Single edits to a minibinder against a Leptospira protein

The starting design was a 91-residue helical minibinder, modelled against the photolyase/cryptochrome alpha/beta domain-containing protein of Leptospira interrogans. Its third helix supplied most of the interface, lying across several target loops, while its second rested against a target helix.

Target sequence: MFQKENLVRVREIKQNPILEEKPYILYWMSMARRLVWNHSLDYSIHLSQKYKKELLIYEPLKMNYPWSSPRLHKFILEGMSYNIKEAKRLGLTYRAFVETPGNRIEEAFEKISSEAALVITDDYPAYIIPELLEQVSKKIKCKFLAVDSNSIIPLTFYGEFVSAARILRPRVHKLFPEVWKFRSFHKPNKPFREKGDSWLEKNPNSPFKKIFGLKVT

Starting binder: MDKTEKLIKQFLDDLMAEARSPDYKVTEEQLQELQQMADNAYEVLVEIYQAAKNETDPKKKKQKYAFLAPMGINVLFTFLARIDKFDEENH

This is the structural model for those sequences.
Amino acid sequence: MFQKENLVRVREIKQNPILEEKPYILYWMSMARRLVWNHSLDYSIHLSQKYKKELLIYEPLKMNYPWSSPRLHKFILEGMSYNIKEAKRLGLTYRAFVETPGNRIEEAFEKISSEAALVITDDYPAYIIPELLEQVSKKIKCKFLAVDSNSIIPLTFYGEFVSAARILRPRVHKLFPEVWKFRSFHKPNKPFREKGDSWLEKNPNSPFKKIFGLKVT
Amino acid sequence: MDKTEKLIKQFLDDLMAEARSPDYKVTEEQLQELQQMADNAYEVLVEIYQAAKNETDPKKKKQKYAFLAPMGINVLFTFLARIDKFDEENH
């Protein structure tokens, strides 16, 4: 189902083994922030089906980052509110996590990933190494993958980064037909589901259950 | 208006033109919602752009510019998904 032409988007952050005794696969949605047209999600679902493990989707929002602003923060929170509703409709297990002084992303990620057989995250543009990703990768014991969901058209079609404004060019319709050959799914496939109760229902004290998803207005 | 800000505006105007296409059944109230969404997205993308433009540290400037494309792609696909959802609701 996942097309092999998109495997060039996948890189291994940690060469750890897949821990098949662990209960789930974790998608740490750090950048793509959508449940449609998402290569990272498509690959996560593929791996969920391949390894017969439930997929948990976790979208974090860090309290402070260099380009943060109240407007951007609100924009992301509104997206999370939409994603909560859409995940229910699409049958996806999704939680938003908004960092607070008492609940830091690094600690939450460490706890959630400790029960993961495999972790997938969104890749960053090749010349950026976020401190958060570097910090959390040191503590992960399972295989840790990054998937490039940053471009509709692989950056090689535009050359290297020329300018972000070129990606936003007004001729979107003409570019759309050319990208559809290798596009991510308009609607996600269904990840693996256990018959009967899900792992989360069987494990009410899990870090994933305890780590708060914020309701946003 | 800066050339890049004009490109961001044109990008969002093109998304609204798509929403108004006869290919989709989208009500006037839904078009107004989409327009508000586009206006909000314009302000966010311009703010990211201006923060990068005004950044003096070359490394931070490059990082801030790099954030614009992923956010623009999020806007694109979220918008298209909303059009599709509205179209689906009206059939």
């Amino acid at each position: 189902m996942f097309q092999k032409e998109n495997l060039v988007r996948v890189r291994e952050i940690k060469q750890n083994p897949i821990l098949e005794e662990k209960p789930y696969i974790l998608y740490w949605m750090s950048m793509a922030r959508r449940l449609v047209w998402n290569h990272s999600l498509d690959y996560s679902i593929h791996l969920s089906q391949k390894y017969k493990k439930e997929l948990l989707i976790y979208e974090p929002l860090k309290m402070n980052y260099p380009w943060s602003s109240p407007r951007l923060h609100k924009f992301i929170l509104e997206g999370m509110s939409y994603n909560i509703k859409e995940a229910k409709r699409l049958g996806l297990t999704y939680r938003a996590f908004v960092e607070t002084p008492g609940n830091r992303i690094e600690e939450a990620f460490e706890k959630i990933s400790s029960e993961a057989a495999l972790v997938i995250t969104d890749d960053y543009p090749a010349y950026i190494i976020p401190e958060l990703l570097e910090q959390v990768s040191k503590k992960i014991k399972c295989k840790f993958l990054a998937v490039d969901s940053n471009s509709i058209i692989p950056l090689t079609f535009y050359g290297e980064f020329v300018s972000a404004a070129r990606i936003l060019r007004p001729r979107v319709h003409k570019l759309f037909p050319e990208v559809w050959k290798f596009r991510s799914f308009h609607k996600p496939n269904k990840p693996f589901r256990e018959k009967g109760d899900s792992w989360l229902e069987k494990n009410p004290n899990s870090p994933f259950k305890k780590i708060f998803g914020l309701k946003v207005t | 208006m800066d050339k890049t800000e004009k490109l961001i505006k044109q990008f969002l105007d093109d998304l609204m033109a798509e929403a108004r296409s006869p290919d989709y059944k989208v009500t006037e109230e839904q078009l107004q919602e989409l327009q508000q969404m586009a206006d909000n997205a314009y302000e966010v993308l311009v703010e990211i752009y201006q923060a990068a433009k005004n950044e003096t540290d070359p490394k931070k400037k490059k990082q801030k510019y790099a954030f614009l494309a992923p956010m623009g792609i999020n806007v694109l696909f979220t918008f298209l998904a909303r059009i599709d959802k509205f179209d689906e609701e009206n059939h």

On helix 2, binder Val44 sat against target Arg71 and Phe75. On helix 3, binder Phe67 met target Met31, Trp67 and Leu72, and binder Asn74 and Phe77 both reached target Arg34.

All structures and outcomes here came from prediction, with no laboratory measurement behind them. Each step made one binder edit to the incumbent, the best design so far, and was compared with it.

1. Leucine 68 to phenylalanine changed a helix 3 residue that had no consistent target partner. The modelled interface was about as good as before, and the start remained the incumbent. The ring reached target Phe161, a contact that apparently added little.

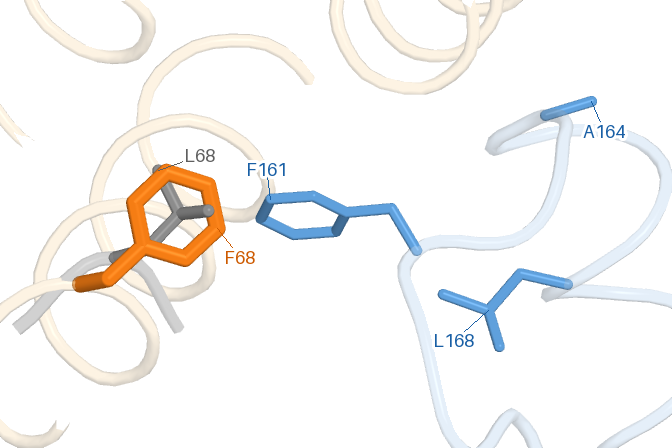
Leucine 68 to phenylalanine near target Phe161 and Leu168, with the old side chain gray, the new one orange and target residues blue. In every panel, a dashed line is a polar contact in that particular model; a bond that most other predictions lack is treated as absent in the text.

2. Phenylalanine 77 to isoleucine removed a helix 3 ring that lay against target Arg34, Trp37 and Ile152. The edit was computed to be neutral and was dropped. Isoleucine still touched Arg34 and Trp37 in a shifted pose, suggesting that a smaller hydrophobic group could serve here.

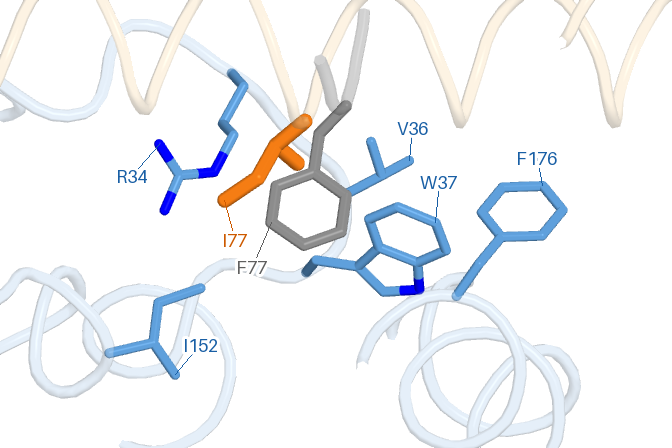
Phenylalanine 77 to isoleucine, beside target Arg34, Trp37 and Ile152.

3. Isoleucine 73 to glutamate put an acid on helix 3 where the old side chain touched target Asn150. The modelled interface improved, making this the incumbent. Glu73 hydrogen-bonded to the backbone and side chain of target Ser151. The binder shifted, bringing its Ala66 and Pro70 to target Tyr124 and its Thr78 to target Tyr82. Removing a branched hydrocarbon from beside a polar loop may have let the helix settle better.

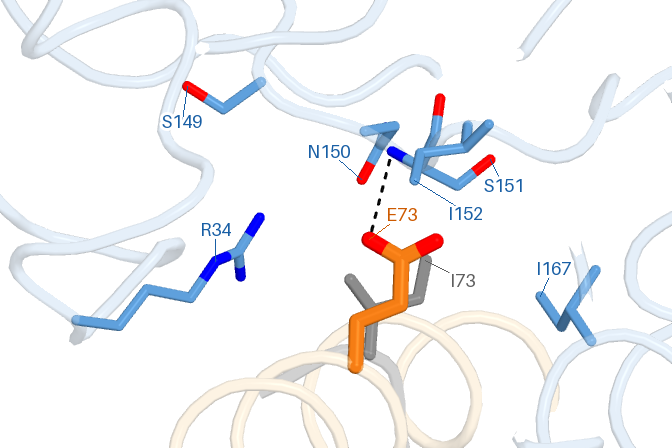
Isoleucine 73 to glutamate, with target Asn150 and Ser151.

4. Alanine 81 to histidine enlarged a helix 3 residue resting on target Val36. The computed effect was negligible, so alanine stayed. Histidine added packing with target Tyr82 and hydrogen bonds to target Glu86 and Arg89, but the backbone of binder Ala66 lost its bond to target Tyr124, perhaps offsetting them.

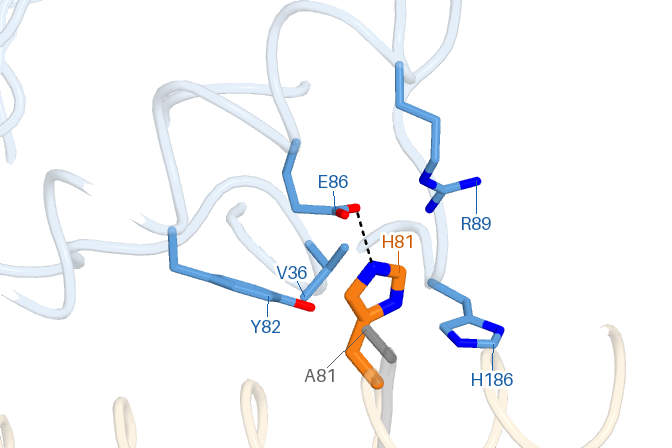
Alanine 81 to histidine among target Val36, Tyr82, Glu86 and Arg89.

5. Glutamate 73 to alanine removed the group bonded to target Ser151. The modelled interface held level, and Glu73 was retained. Alanine only grazed target Arg34 and Ile153, while binder Lys62 and Ala66 gained contacts with target Tyr127 and Ile128, respectively. The earlier gain may therefore have owed more to losing isoleucine than to making hydrogen bonds.

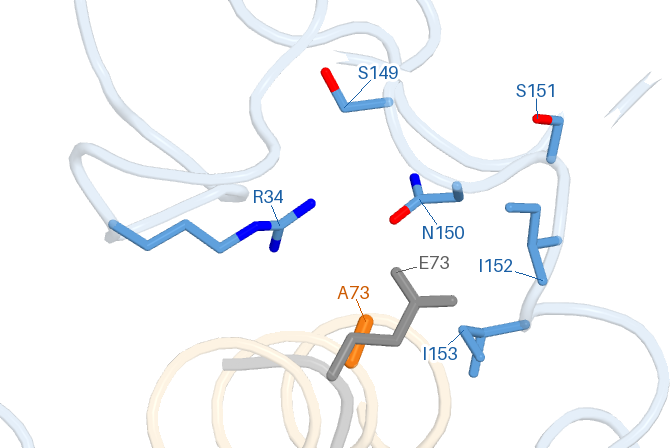
Glutamate 73 to alanine, near target Arg34, Ser151 and Ile153.

6. Glutamate 73 to asparagine replaced the same partner of target Ser151 with a shorter, uncharged one. It was computed to be neutral, leaving the incumbent in place. The pose moved and asparagine just brushed target Arg34 and Asn150, again suggesting that the Ser151 bonds were dispensable.

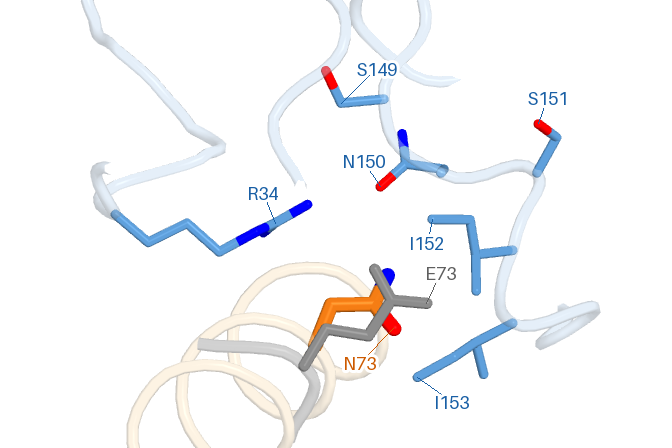
Glutamate 73 to asparagine, near target Arg34, Asn150 and Ser151.

7. Phenylalanine 77 to glutamate exchanged the ring against target Arg34 and Trp37 for an acid. The modelled interface deteriorated, and phenylalanine stayed. Glutamate touched both residues but formed no salt bridge with the arginine. Despite new contacts elsewhere, binder Ala66 and Thr78 lost their links to target Tyr124 and Tyr82. The site probably needed nonpolar surface beside the tryptophan.

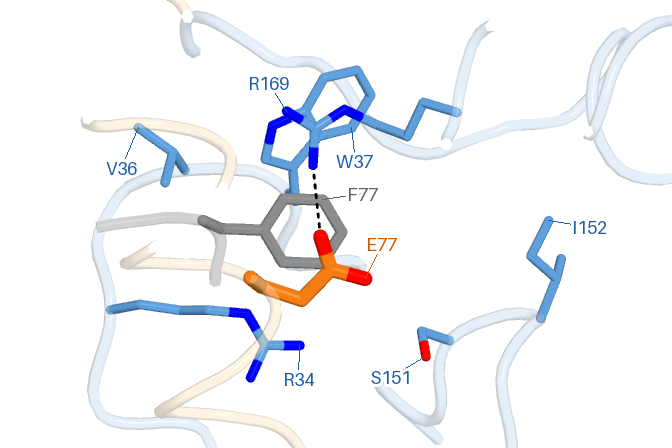
Phenylalanine 77 to glutamate, beside target Arg34 and Trp37.

8. Asparagine 74 to glutamate altered a helix 3 amide that hydrogen-bonded to target Arg34 and the backbone of target Met31 and Arg33. This was computed to be unfavorable and was discarded. Glutamate made a salt bridge with Arg34 but lost the Met31 bond, and packing was lost elsewhere. Longer and unable to donate a hydrogen bond, the carboxylate side chain likely fitted this loop less well.

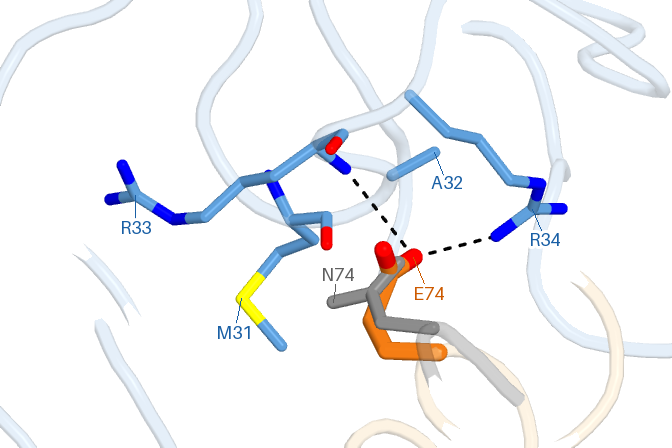
Asparagine 74 to glutamate, with target Met31, Ala32, Arg33 and Arg34.

9. Valine 44 to tryptophan placed a large ring where helix 2 met target Arg71 and Phe75. The modelled interface deteriorated sharply, so valine stayed. The binder could not be placed reliably, leaving its new contacts unknown. Tryptophan was plausibly too bulky for the space between the helices.

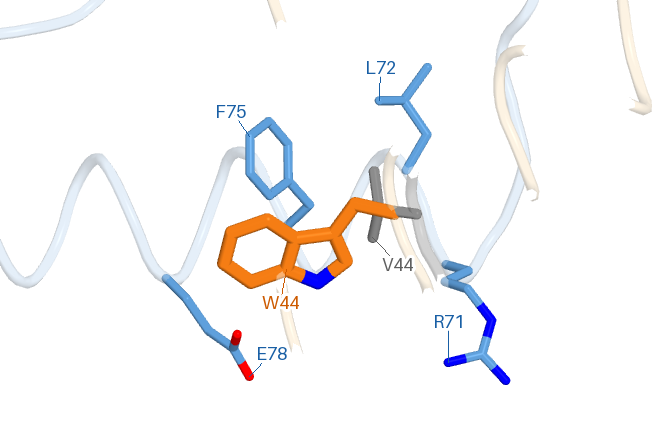
Valine 44 to tryptophan, with target Arg71 and Phe75.

10. Phenylalanine 77 to tyrosine added a hydroxyl to the ring touching target Arg34 and Trp37. With the computed result essentially unchanged, the incumbent stood. Both contacts survived a shift in pose, consistent with a site that accepted various side chains offering nonpolar bulk.

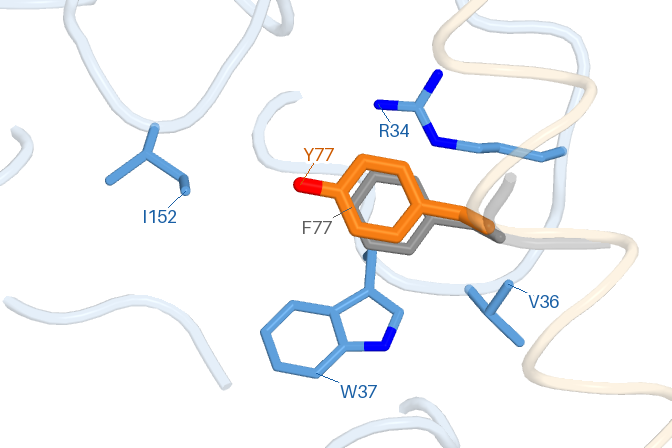
Phenylalanine 77 to tyrosine, beside target Arg34 and Trp37.

11. Alanine 66 to leucine enlarged a helix 3 residue lying against target Tyr124 and Ala126. The modelled interface neither improved nor deteriorated, and alanine was kept. The pose shifted and leucine met target Phe161 instead, while its backbone remained bonded to Tyr124. One patch of packing seemed to substitute for another.

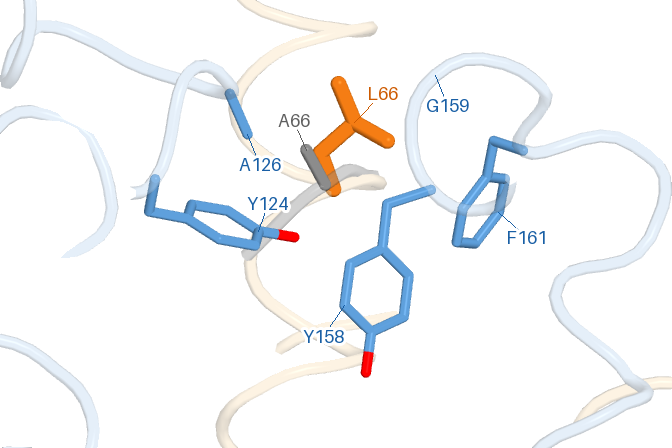
Alanine 66 to leucine among target Tyr124, Ala126 and Phe161.

12. Aspartate 14 to methionine changed a helix 1 residue with no persistent target contact in the incumbent. The edit was computed to be neutral and was not carried forward. Methionine found no partner either, which may explain the indifference, although the pose moved and some helix 3 contacts disappeared.

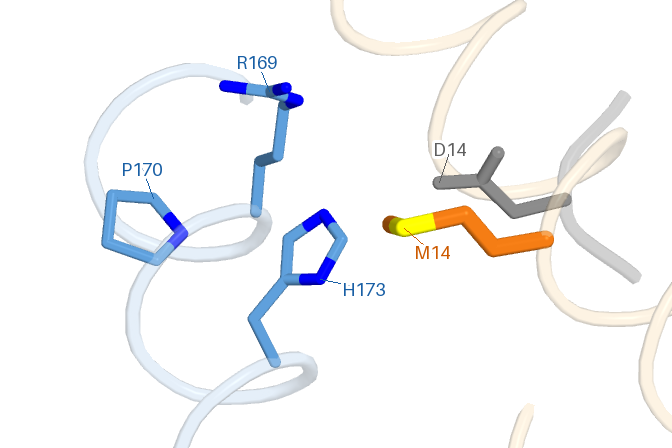
Aspartate 14 to methionine, with target Arg169, Pro170 and His173.

13. Valine 44 to aspartate introduced a charge at the contact with target Arg71 and Phe75. It was computed to be strongly unfavorable and was discarded. Aspartate touched both without forming a salt bridge, and in the shifted pose binder Ala41 left Phe75 while binder Glu73 lost a bond to target Ser151. Burying an unpaired acid beside an aromatic ring was probably costly.

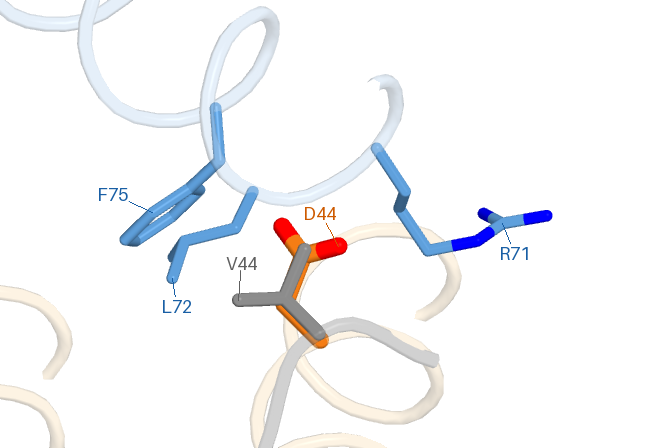
Valine 44 to aspartate, with target Arg71, Leu72 and Phe75.

14. Lysine 85 to arginine altered a residue late in helix 3 that formed a salt bridge with target Glu86, close to the like charge of target Arg89. The edit was computed to be favorable and joined Glu73 in the incumbent. Arginine kept the bridge and lay against Arg89, as flat guanidinium groups can. The binder also shifted, bringing helix 1 onto target Phe176 and Trp180 while loosening its hold on target Ser151. Either the local packing or the repositioning could have helped.

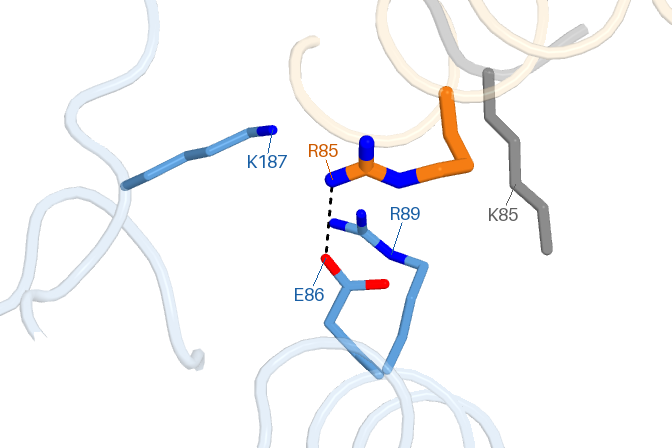
Lysine 85 to arginine, near target Glu86, Arg89 and Lys187.

15. Methionine 37 to tyrosine changed a helix 2 residue that lacked a stable target contact. The modelled interface improved, and this became the incumbent. Tyr37 and binder Asn40 both reached target Phe75. As the pose adjusted, binder Glu73 regained its bond to the target Ser151 side chain, and the recent helix 1 contacts vanished. Fuller coverage of the Phe75 ring was the likely benefit.

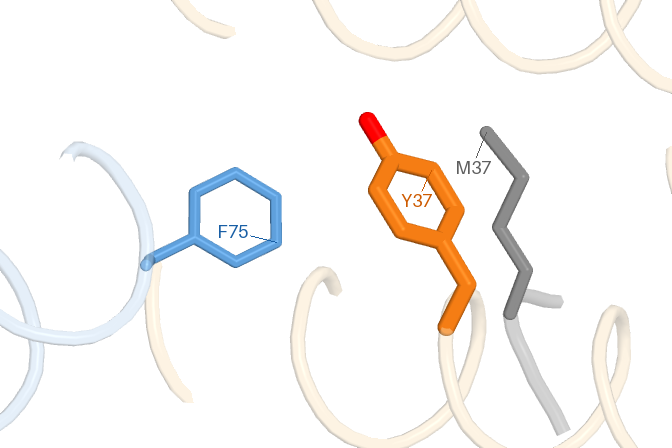
Methionine 37 to tyrosine, beside target Phe75.

16. Glutamate 73 to glutamine removed the charge from the residue bonded to target Ser151. The computed outcome was much the same, so glutamate remained. In a shifted pose, glutamine kept the bond to the Ser151 backbone and touched target Asn150, implying that negative charge was not required.

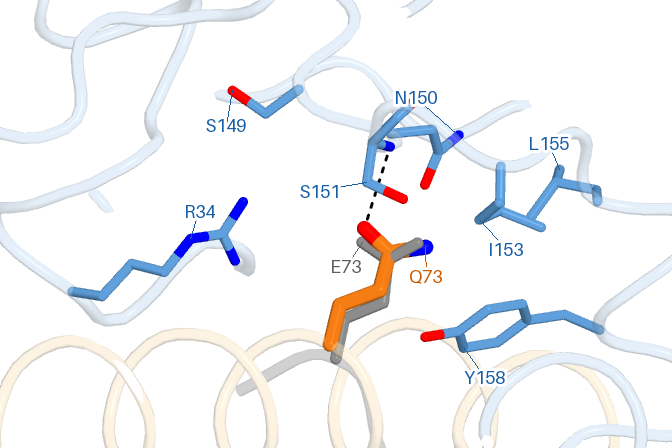
Glutamate 73 to glutamine, with target Asn150 and Ser151.

17. Leucine 76 to phenylalanine enlarged a helix 3 residue touching target Leu168. The modelled interface was no better or worse, and leucine stayed. The ring also reached target Ile153, and a shift brought binder Leu7 to target Val162. The contacts did not explain why this extra packing brought no gain.

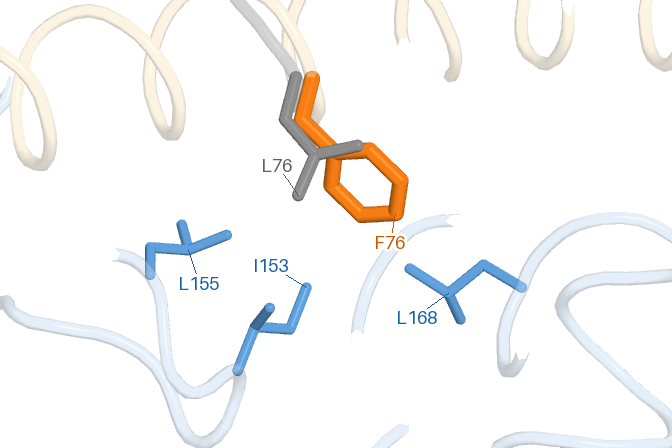
Leucine 76 to phenylalanine, near target Ile153 and Leu168.

The best design was the incumbent from step 15, combining isoleucine 73 to glutamate, lysine 85 to arginine and methionine 37 to tyrosine. Its modelled interface improved greatly over the start and was predicted with confidence.

Final binder: MDKTEKLIKQFLDDLMAEARSPDYKVTEEQLQELQQYADNAYEVLVEIYQAAKNETDPKKKKQKYAFLAPMGENVLFTFLARIDRFDEENH

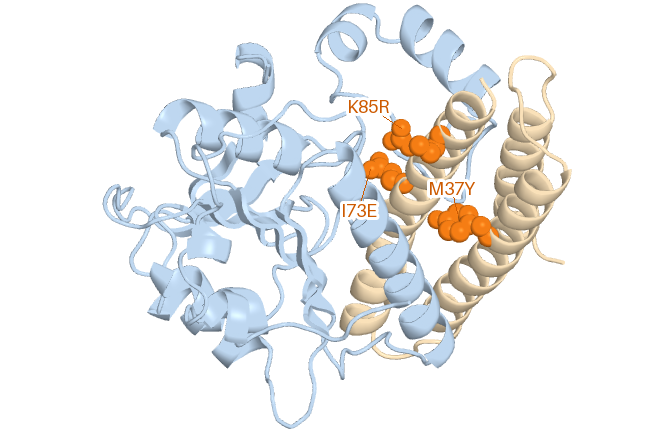
The final complex, with the target pale blue, the binder pale orange and the side chains that differ from the start as orange spheres.

Overall, the predictions favored a binder that covered target Phe75, using Tyr37, Asn40, Ala41 and Val44 from helix 2 and Met71 and Val75 from helix 3. Binder position 44 was the most sensitive tested and appeared to need a compact hydrophobic side chain. Along helix 3, the predictions preferred asparagine at 74 for bonding to the target backbone, a ring or branched hydrophobic group at 77 against target Trp37, and arginine over lysine at 85 beside target Glu86 and Arg89. At binder position 73, small or polar side chains did comparably well.

The choices to avoid were isoleucine at 73, tryptophan at 44, and acids at 44, 74 or 77, even though each of those last sites lay beside a target arginine. Larger side chains at 66, 68, 76 and 81 made new contacts without any predicted advantage.